Scientist: The target is a nucleotidyltransferase domain-containing protein from a Bacteroidota bacterium, perhaps one domain of it: MISKNQIDRIKQILVKIEKPQMIYLFGSYAYGKPNESSDIDILVINDYNLPRRKRGLQARKELAKLRLPIDIIFYTPDEVNKYNDASLAFITSITQKGRKLYEQPTVE
The starting binder is a nanobody of 122 residues, numbered here simply in order along the chain: QVQLVESGGGSVQPGGSLRLSCVVSGYVSSVKFVGWFRQVPGKGLEWVSGILTASGATYYADSVKGRFTISQDNAKNTVYLQMNSLKPEDTAMYYCAAVTINRYTGELSVYWGKGTQVTVSS

Predicted structure:
């Protein structure tokens, strides 16, 4: 089972490398019913201008060193407001009821 | 691989009810989300409802809120769509879709069923 401290470490690494607008935790760890085989499911929101599979490569390399079962996906704010295909419906659903791990402070 | 089979479609009069089933097989533990979509011939695909499989959280398009209910039975690897108060506008081919995540690349894969027809007419 993955600890709260390990999830916080993942968050700190992502904030440092990606400087994201938002990080969501979803799946079993977000609603408190994980088991030994559960993945740590994470969505990162930022203003990416790369194809999806090229987003977050440095972060993936650093997180791989933790040897934790992390499923992580990287999307833009514009993409998470759409339901017009199955992938976008999934991603948008995460932002509606997922647990926020991090939200970028307002500059004002 | 993931395979999906829809069933439960048919013809009903306005105001009637149908329950669609989507049986998921293969690598079912990898499925993060199941959605229902529908298509009228000559028109684009419309999202209807979805469920995040780990939490059970459910989502609905505005056009079906209060009339349709999505649910899952993990023991049977089946997702249901209960459709009540059906209208002629609900007539379409209904598809279920499953979304998975590749742990190493973060890429999403979408798997589709072949569809089941729902017809609502007088």
What does the site look like?

Colleague: Two surfaces meet there. One is a largely greasy helical patch on the target, with Ala86, Ala89, Phe90, Ser93 and Ile94. The other is a cluster of acids, Asp39, Asp41 and Asp71. In the starting design, the binder's Phe33, Leu52, Ile101 and Leu108 all touch Phe90, while its Lys32 and Arg103 form salt bridges with the acids. Structures and effects on binding are both inferred by computation here; none of it is observed.

Scientist: The first round makes two swaps: Phe33 to Lys in CDR1 and Thr105 to Gln in CDR3. Phe33 sits against Ala89 and Phe90, and Thr105 gives a backbone hydrogen bond to Arg60. What happens?

Colleague: The pair is predicted to be strongly deleterious, so the start remains the incumbent. The model settles on no reliable placement for either new residue. A charged lysine probably suits the greasy patch poorly, though the round can't separate the two swaps.

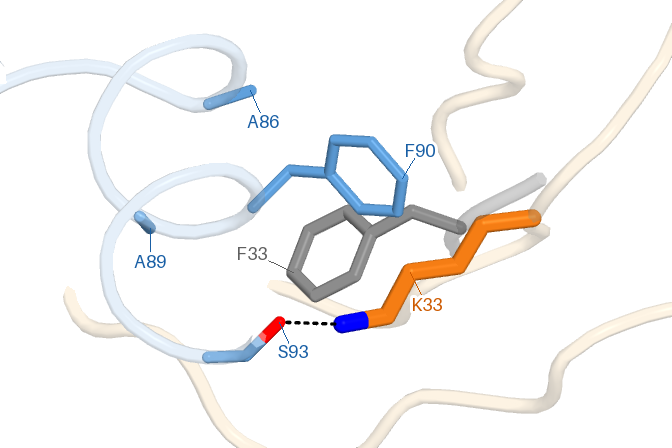
Close-up of Phe33 to Lys, with the old side chain in gray, the new one in orange and the target's Ala86, Ala89, Phe90 and Ser93 in blue. Dashes in these pictures mark polar contacts in a single prediction; the description keeps to bonds found in a majority of the models.

Scientist: Next, Ser55 to Glu in CDR2 comes with Arg103 to Thr in CDR3. Ser55 touches Tyr31; Arg103 has salt bridges to Asp39 and Asp71 and rests on Pro69. Does the incumbent change?

Colleague: No, the effect is computed to be neutral. Thr103 keeps only a hydrogen bond to Asp71, and the binder's Lys32 loses its bridge to Asp39. Glu55 now hydrogen-bonds to the backbone of Gly27, which may offset some of that loss.

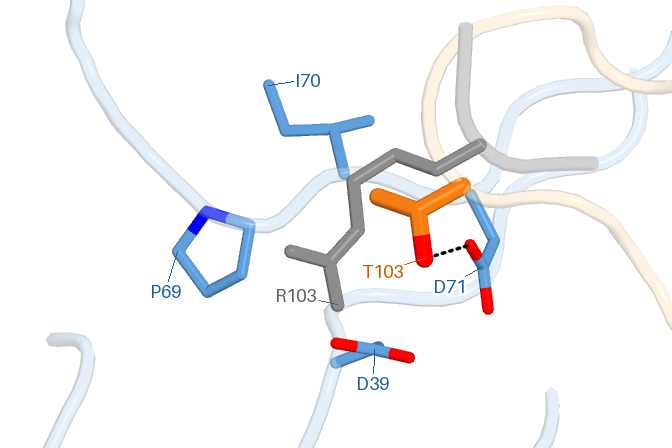
Close-up of Arg103 to Thr, with the target's Asp39, Pro69, Ile70 and Asp71.

Scientist: Now Gly106 to Lys and Leu108 to Phe, both in CDR3. Gly106 is only marginally near Arg60, Ile72 and Ile73, while Leu108 nestles against Ser87, Phe90 and Ile91.

Colleague: This version ranks far lower, and the incumbent stays. Neither new side chain gets a dependable position in the model. Both are much bulkier than what they replace, so crowding is a fair guess, but the blame can't be divided.

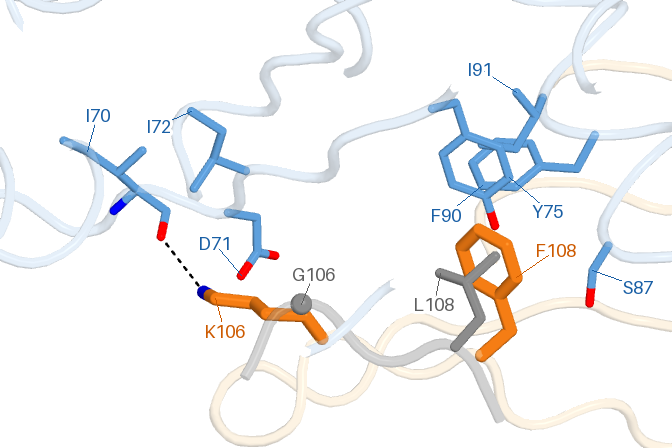
Close-up of Leu108 to Phe and Gly106 to Lys, with the target's Ile70, Asp71, Ile72, Tyr75, Ser87, Phe90 and Ile91.

Scientist: What about Ala97 to Met with Thr105 to Asp, again in CDR3? Ala97 has only slight contact with Ala86, and Thr105 still offers its backbone to Arg60.

Colleague: It is less likely to bind, by the model, so nothing carries forward. Met97 gains contact with Ala86, but Val99 loses it. Asp105 keeps the backbone hydrogen bond, and Phe33 and Glu107 even pick up contacts. The contact list doesn't explain the drop.

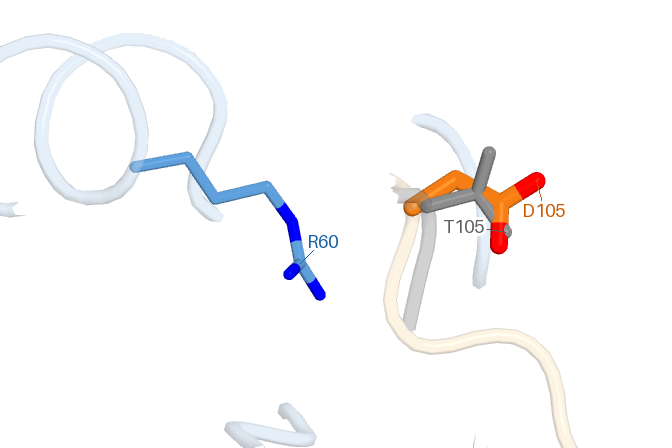
Close-up of Thr105 to Asp, with the target's Arg60.

Scientist: Then a like-charged swap, Lys32 to Arg, together with Ser55 to Asn. Lys32 bridges Asp39, Asp41 and Asp71 and lies along Phe90; Ser55 touches Tyr31.

Colleague: That is computed to be unfavorable, and the incumbent holds. Arg32 keeps Asp39 and Asp71 but not Asp41, while Asn55 still meets Tyr31. Meanwhile Arg103 loses both its salt bridges and its contact with Pro69. Perhaps the larger Arg32 competes with Arg103 for the same acids.

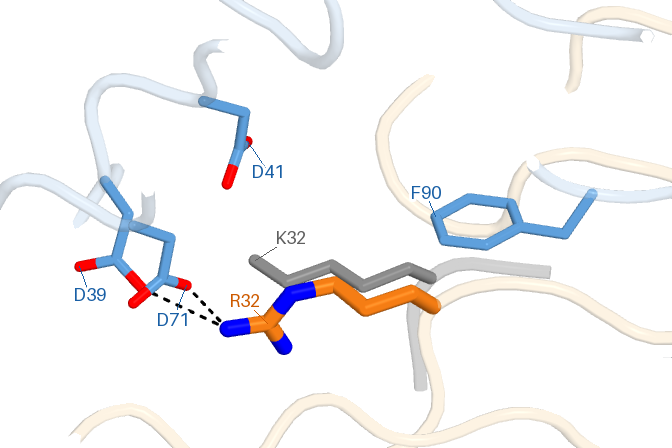
Close-up of Lys32 to Arg, with the target's Asp39, Asp41, Asp71 and Phe90.

Scientist: The next round pairs Phe33 to Ile with Tyr59 to Asp. Phe33 covers Ala89 and Phe90. Tyr59, in CDR2, hydrogen-bonds to the backbone of Ser93 and also lies against Gln96 and Lys97.

Colleague: The prediction is heavily deleterious, leaving the incumbent in place. The modelled interface is too uncertain to assign contacts to either residue. Both swaps remove an aromatic ring, which probably costs contact area, but their shares are unknown.

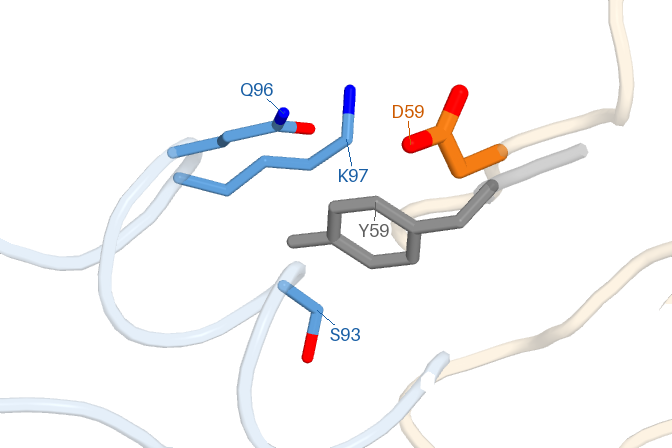
Close-up of Tyr59 to Asp, with the target's Ser93, Gln96 and Lys97.

Scientist: A single swap now: Ala54 to Lys in CDR2. Ala54 touches Gly27.

Colleague: This one is predicted to improve binding, and Lys54 joins the incumbent. Its listed contact is still just Gly27, and neighboring Ser55 lets go of Tyr31. The swap stands alone, so the credit is its own, but the contacts don't show where the gain comes from.

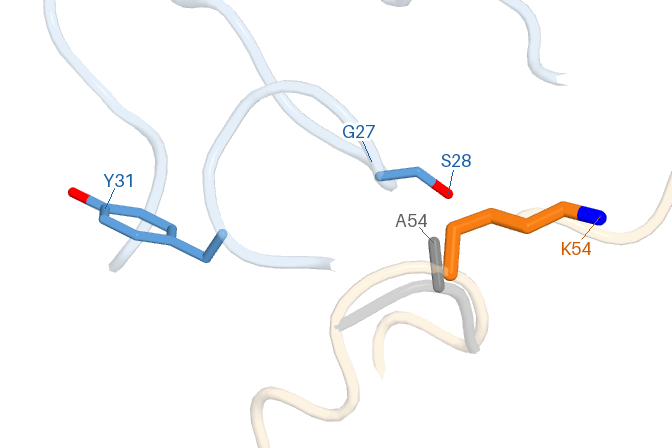
Close-up of Ala54 to Lys, with the target's Gly27, Ser28 and Tyr31.

Scientist: With Lys54 in place, Phe33 to Trp comes with Ala57 to Pro. Phe33 still covers Ala89 and Phe90, and Ala57, in CDR2, touches Lys97.

Colleague: The pair ranks higher, so Trp33 and Pro57 both enter the incumbent. Trp33 reaches Ala86, Ala89 and Phe90 and adds a hydrogen bond to Ser93. Pro57 touches Tyr31 as well as Lys97, while Lys54 drops Gly27. A larger aromatic side chain that can also hydrogen-bond plausibly suits this patch, though Pro57 may share the credit.

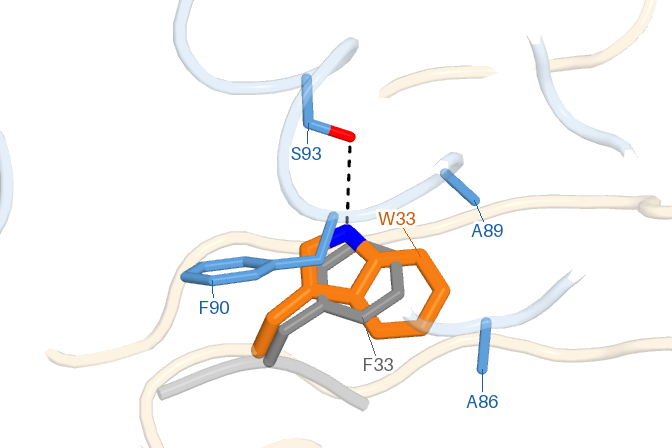
Close-up of Phe33 to Trp, with the target's Ala86, Ala89, Phe90 and Ser93.

Scientist: On that background, Leu52 to Met in CDR2 joins Glu107 to Arg in CDR3. Leu52 meets Tyr31, Phe90, Ser93 and Ile94; Glu107 has a salt bridge with Arg53.

Colleague: Together they are predicted to be beneficial, and Met52 and Arg107 are carried forward. Met52 keeps all four of Leu52's contacts. Arg107 has no lasting contact, so the gain appears despite a lost salt bridge. The contacts leave it unexplained, and neither swap can claim it.

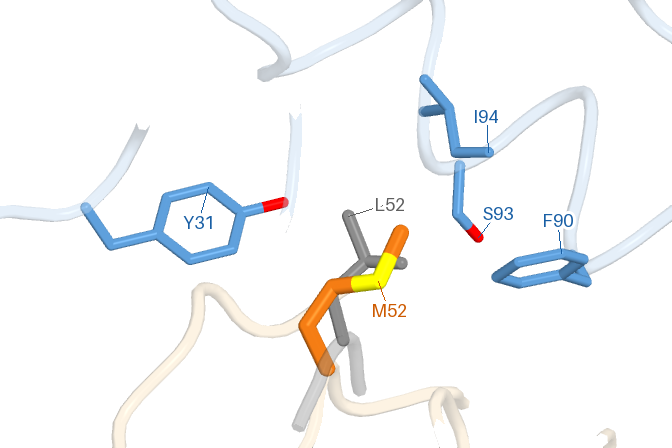
Close-up of Leu52 to Met, with the target's Tyr31, Phe90, Ser93 and Ile94.

Scientist: Back to position 33: Trp33 to Tyr, with Thr105 to Asp. Trp33 now covers Ala89 and Phe90 and hydrogen-bonds to Ser93, and Thr105 has its backbone bond to Arg60.

Colleague: The model sees no real difference, so the incumbent stands. Tyr33 holds on to Phe90 but loses Ala89 and Ser93, and Leu108 loses Ile73. Asp105 keeps the backbone bond. Retaining an aromatic ring over Phe90 may be what limits the damage.

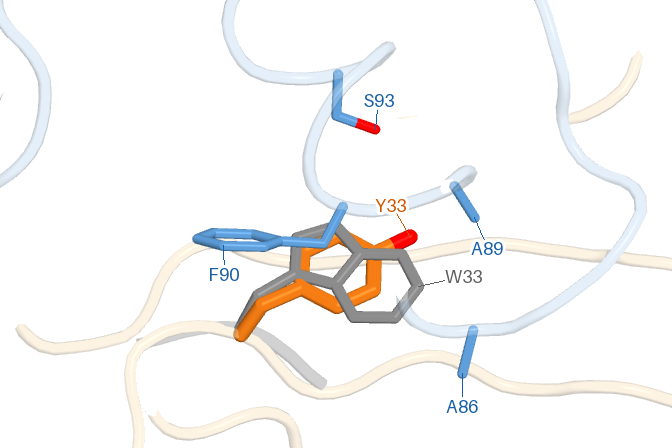
Close-up of Trp33 to Tyr, with the target's Ala86, Ala89, Phe90 and Ser93.

Scientist: And Tyr104 to Leu by itself? That CDR3 residue makes only fringe contact with Arg60.

Colleague: Its predicted effect is neutral, with the incumbent unchanged. Leu104 is just as peripheral, and the one shift is that Tyr59 gains Gln96. A side chain with so little contact probably has little to lose.

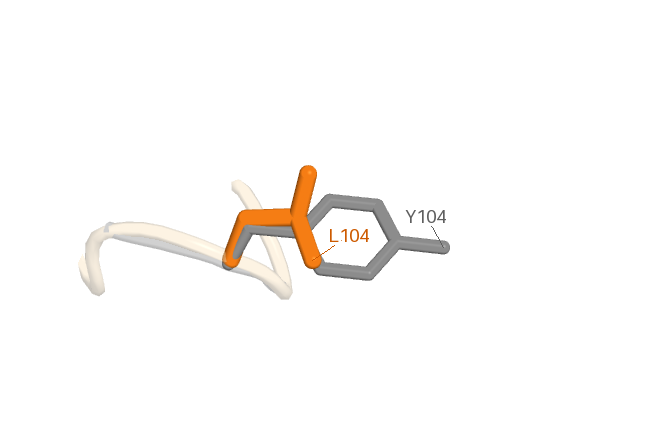
Close-up of Tyr104 to Leu, with no target residue close enough to be drawn.

Scientist: Next, Lys32 to Leu alone. Lys32 bridges Asp39, Asp41 and Asp71 and lies along Phe90.

Colleague: This swap is predicted to impair binding severely, and Lys32 stays. Leu32 still touches Phe90, but all three salt bridges vanish, and Ile101 loses Phe26 and Phe90. The likely reason is charge: leucine can't answer the acids.

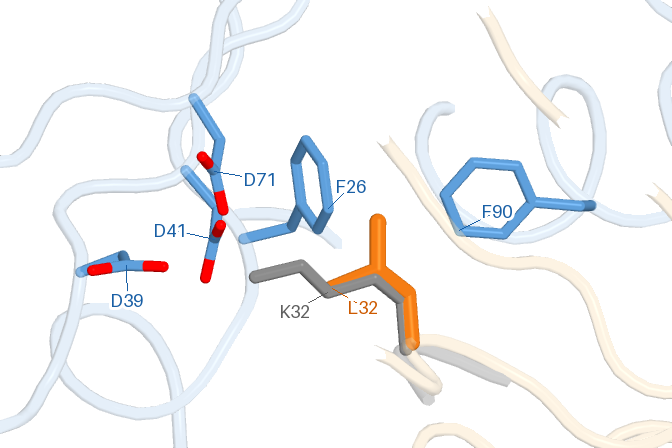
Close-up of Lys32 to Leu, with the target's Phe26, Asp39, Asp41, Asp71 and Phe90.

Scientist: Another round at 33: Trp33 to Phe, plus Gly56 to Met in CDR2. Trp33 has Ala89, Phe90 and the Ser93 hydrogen bond; Gly56 only grazes Tyr31.

Colleague: It ranks lower, and the incumbent remains. Phe33 touches Ala89, Phe90 and Ser93 but without the hydrogen bond, and Met56 finds no stable contact. Losing that polar link may matter, though Met56 could be responsible too.

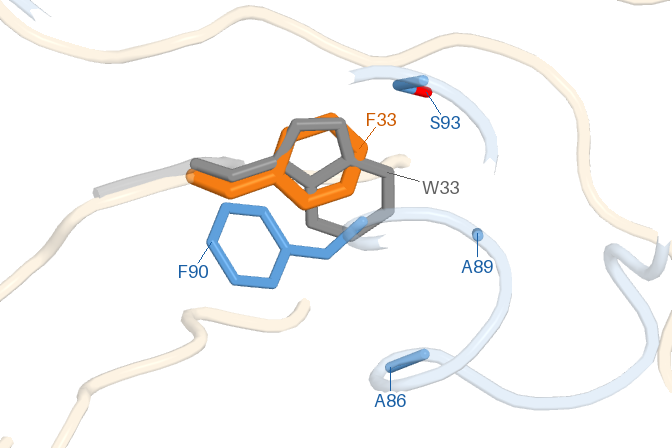
Close-up of Trp33 to Phe, with the target's Ala86, Ala89, Phe90 and Ser93.

Scientist: What if Trp33 goes to Thr and Arg103 to His? Arg103 bridges Asp39 and Asp71 and rests on Pro69 and Ile70.

Colleague: By the model, this is far less likely to bind, so neither is kept. Thr33 touches only Phe90, and His103 retains just a hydrogen bond to Asp71. The round shrinks the greasy contact and weakens the charge pairing at once, so either loss could drive the result.

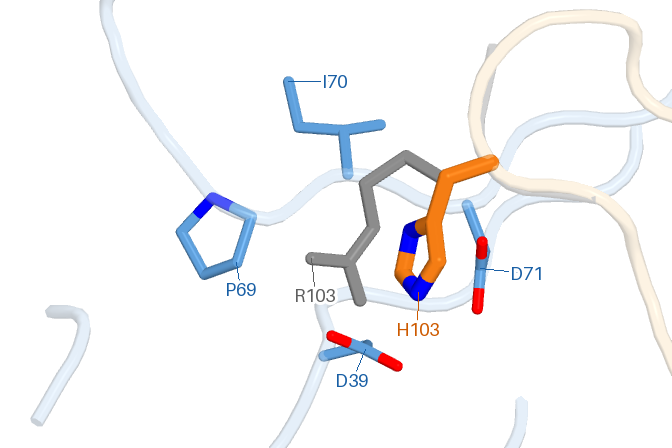
Close-up of Arg103 to His, with the target's Asp39, Pro69, Ile70 and Asp71.

Scientist: Two CDR3 swaps follow: Ile101 to Tyr and Arg103 to Ile. Ile101 fits among Phe26, Asp71, Ile73 and Phe90, and Arg103 has the contacts just described.

Colleague: The combination is computed to be unfavorable; the incumbent stays. Tyr101 gains Ile72, including a hydrogen bond to its backbone, but loses Phe26 and Phe90. Ile103 is left with a faint touch on Asp71. An uncharged residue facing acids is a likely handicap, though Tyr101 may contribute.

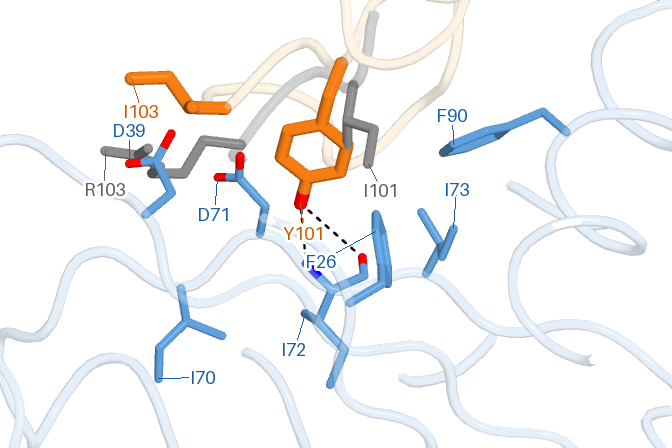
Close-up of Ile101 to Tyr and Arg103 to Ile, with the target's Phe26, Asp39, Ile70, Asp71, Ile72, Ile73 and Phe90.

Scientist: Now Lys32 to Gly with Leu108 to Asn. Lys32 holds the three acids, and Leu108 sits among Ile73, Ser87, Phe90 and Ile91.

Colleague: A large deleterious effect is predicted, and both old residues stay. Gly32 makes no durable contact. Asn108 hydrogen-bonds to Tyr75 and Ser87 but loses Ile73 and Ile91. The lost charge at 32 fits the earlier leucine result; how much Asn108 adds is unclear.

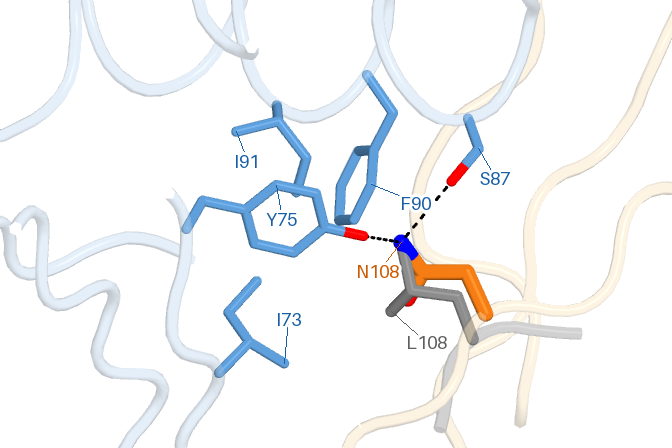
Close-up of Leu108 to Asn, with the target's Ile73, Tyr75, Ser87, Phe90 and Ile91.

Scientist: Then Gly56 to Phe and Leu108 to Pro, with Gly56 still at the edge of Tyr31 and Leu108 in the same greasy spot?

Colleague: That ranks far below the incumbent, which is retained. Phe56 remains marginal. Pro108 keeps only Ser87, and Ile101 loses Phe26 and Asp71. Reduced greasy contact around 108 is the likelier cause, but Phe56 isn't cleared.

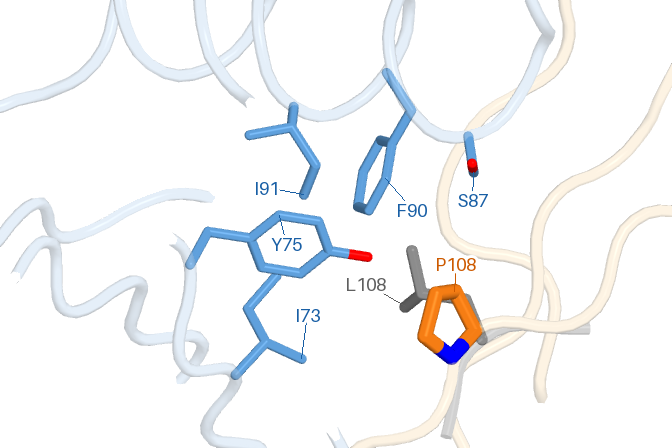
Close-up of Leu108 to Pro, with the target's Ile73, Tyr75, Ser87, Phe90 and Ile91.

Scientist: And Trp33 to Asp, on its own, giving up Ala89, Phe90 and the Ser93 hydrogen bond?

Colleague: It is predicted to be strongly deleterious, so Trp33 stays. Asp33 touches Phe90 and hydrogen-bonds to its backbone, but Ala89 and Ser93 are lost, as is Thr58's backbone bond to Lys97. A small, negative side chain likely covers a greasy patch poorly.

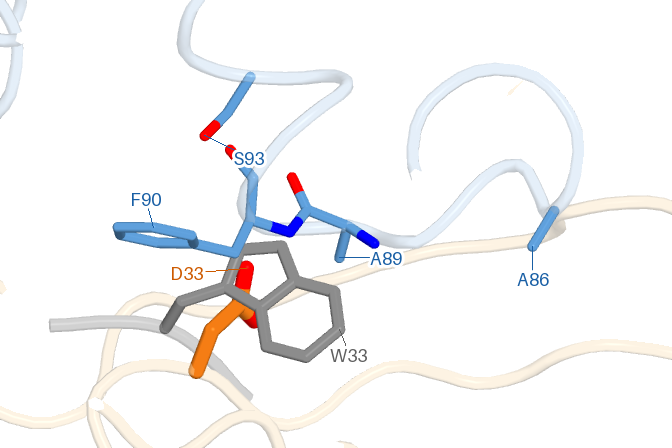
Close-up of Trp33 to Asp, with the target's Ala86, Ala89, Phe90 and Ser93.

Scientist: That closes the rounds. Which design is the overall best?

Colleague: The incumbent from the Met52 and Arg107 round. It carries Trp33, Met52, Lys54, Pro57 and Arg107, and is predicted to bind far better than the start. Its sequence: QVQLVESGGGSVQPGGSLRLSCVVSGYVSSVKWVGWFRQVPGKGLEWVSGIMTKSGPTYYADSVKGRFTISQDNAKNTVYLQMNSLKPEDTAMYYCAAVTINRYTGRLSVYWGKGTQVTVSS

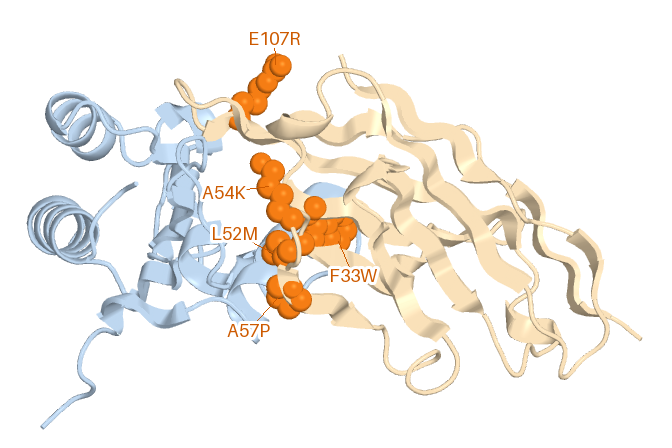
The whole final complex, with the target in pale blue, the binder in pale orange and the side chains that differ from the start as orange spheres.

Scientist: So what does this target want from a binder?

Colleague: The predictions favor a positive charge facing Asp39, Asp41 and Asp71. Lysine at 32 is the clearest case: leucine alone is sharply worse, and arginine, tested with Asn55, also ranks lower. Arg103 supports it, but less decisively, since threonine alongside Glu55 comes out neutral.

Over Ala89 and Phe90, position 33 calls for a broad aromatic, with tryptophan the best seen. Tyrosine holds level in its pair, whereas aspartate alone is badly unfavorable. Lysine, isoleucine and threonine also do badly, though always with a partner swap.

Position 108 appears to need leucine's compact, greasy shape; phenylalanine, asparagine and proline all rank far lower, again in pairs. Ile101 and Tyr59 look worth keeping, on one paired test each. Position 52 accepts leucine or methionine, and Lys54 helps for reasons the contacts don't reveal.

Position 104 tolerates change, and 105 works through its backbone, so its side chain may matter less. Above all, avoid stripping the charge at 32 or putting a charge at 33.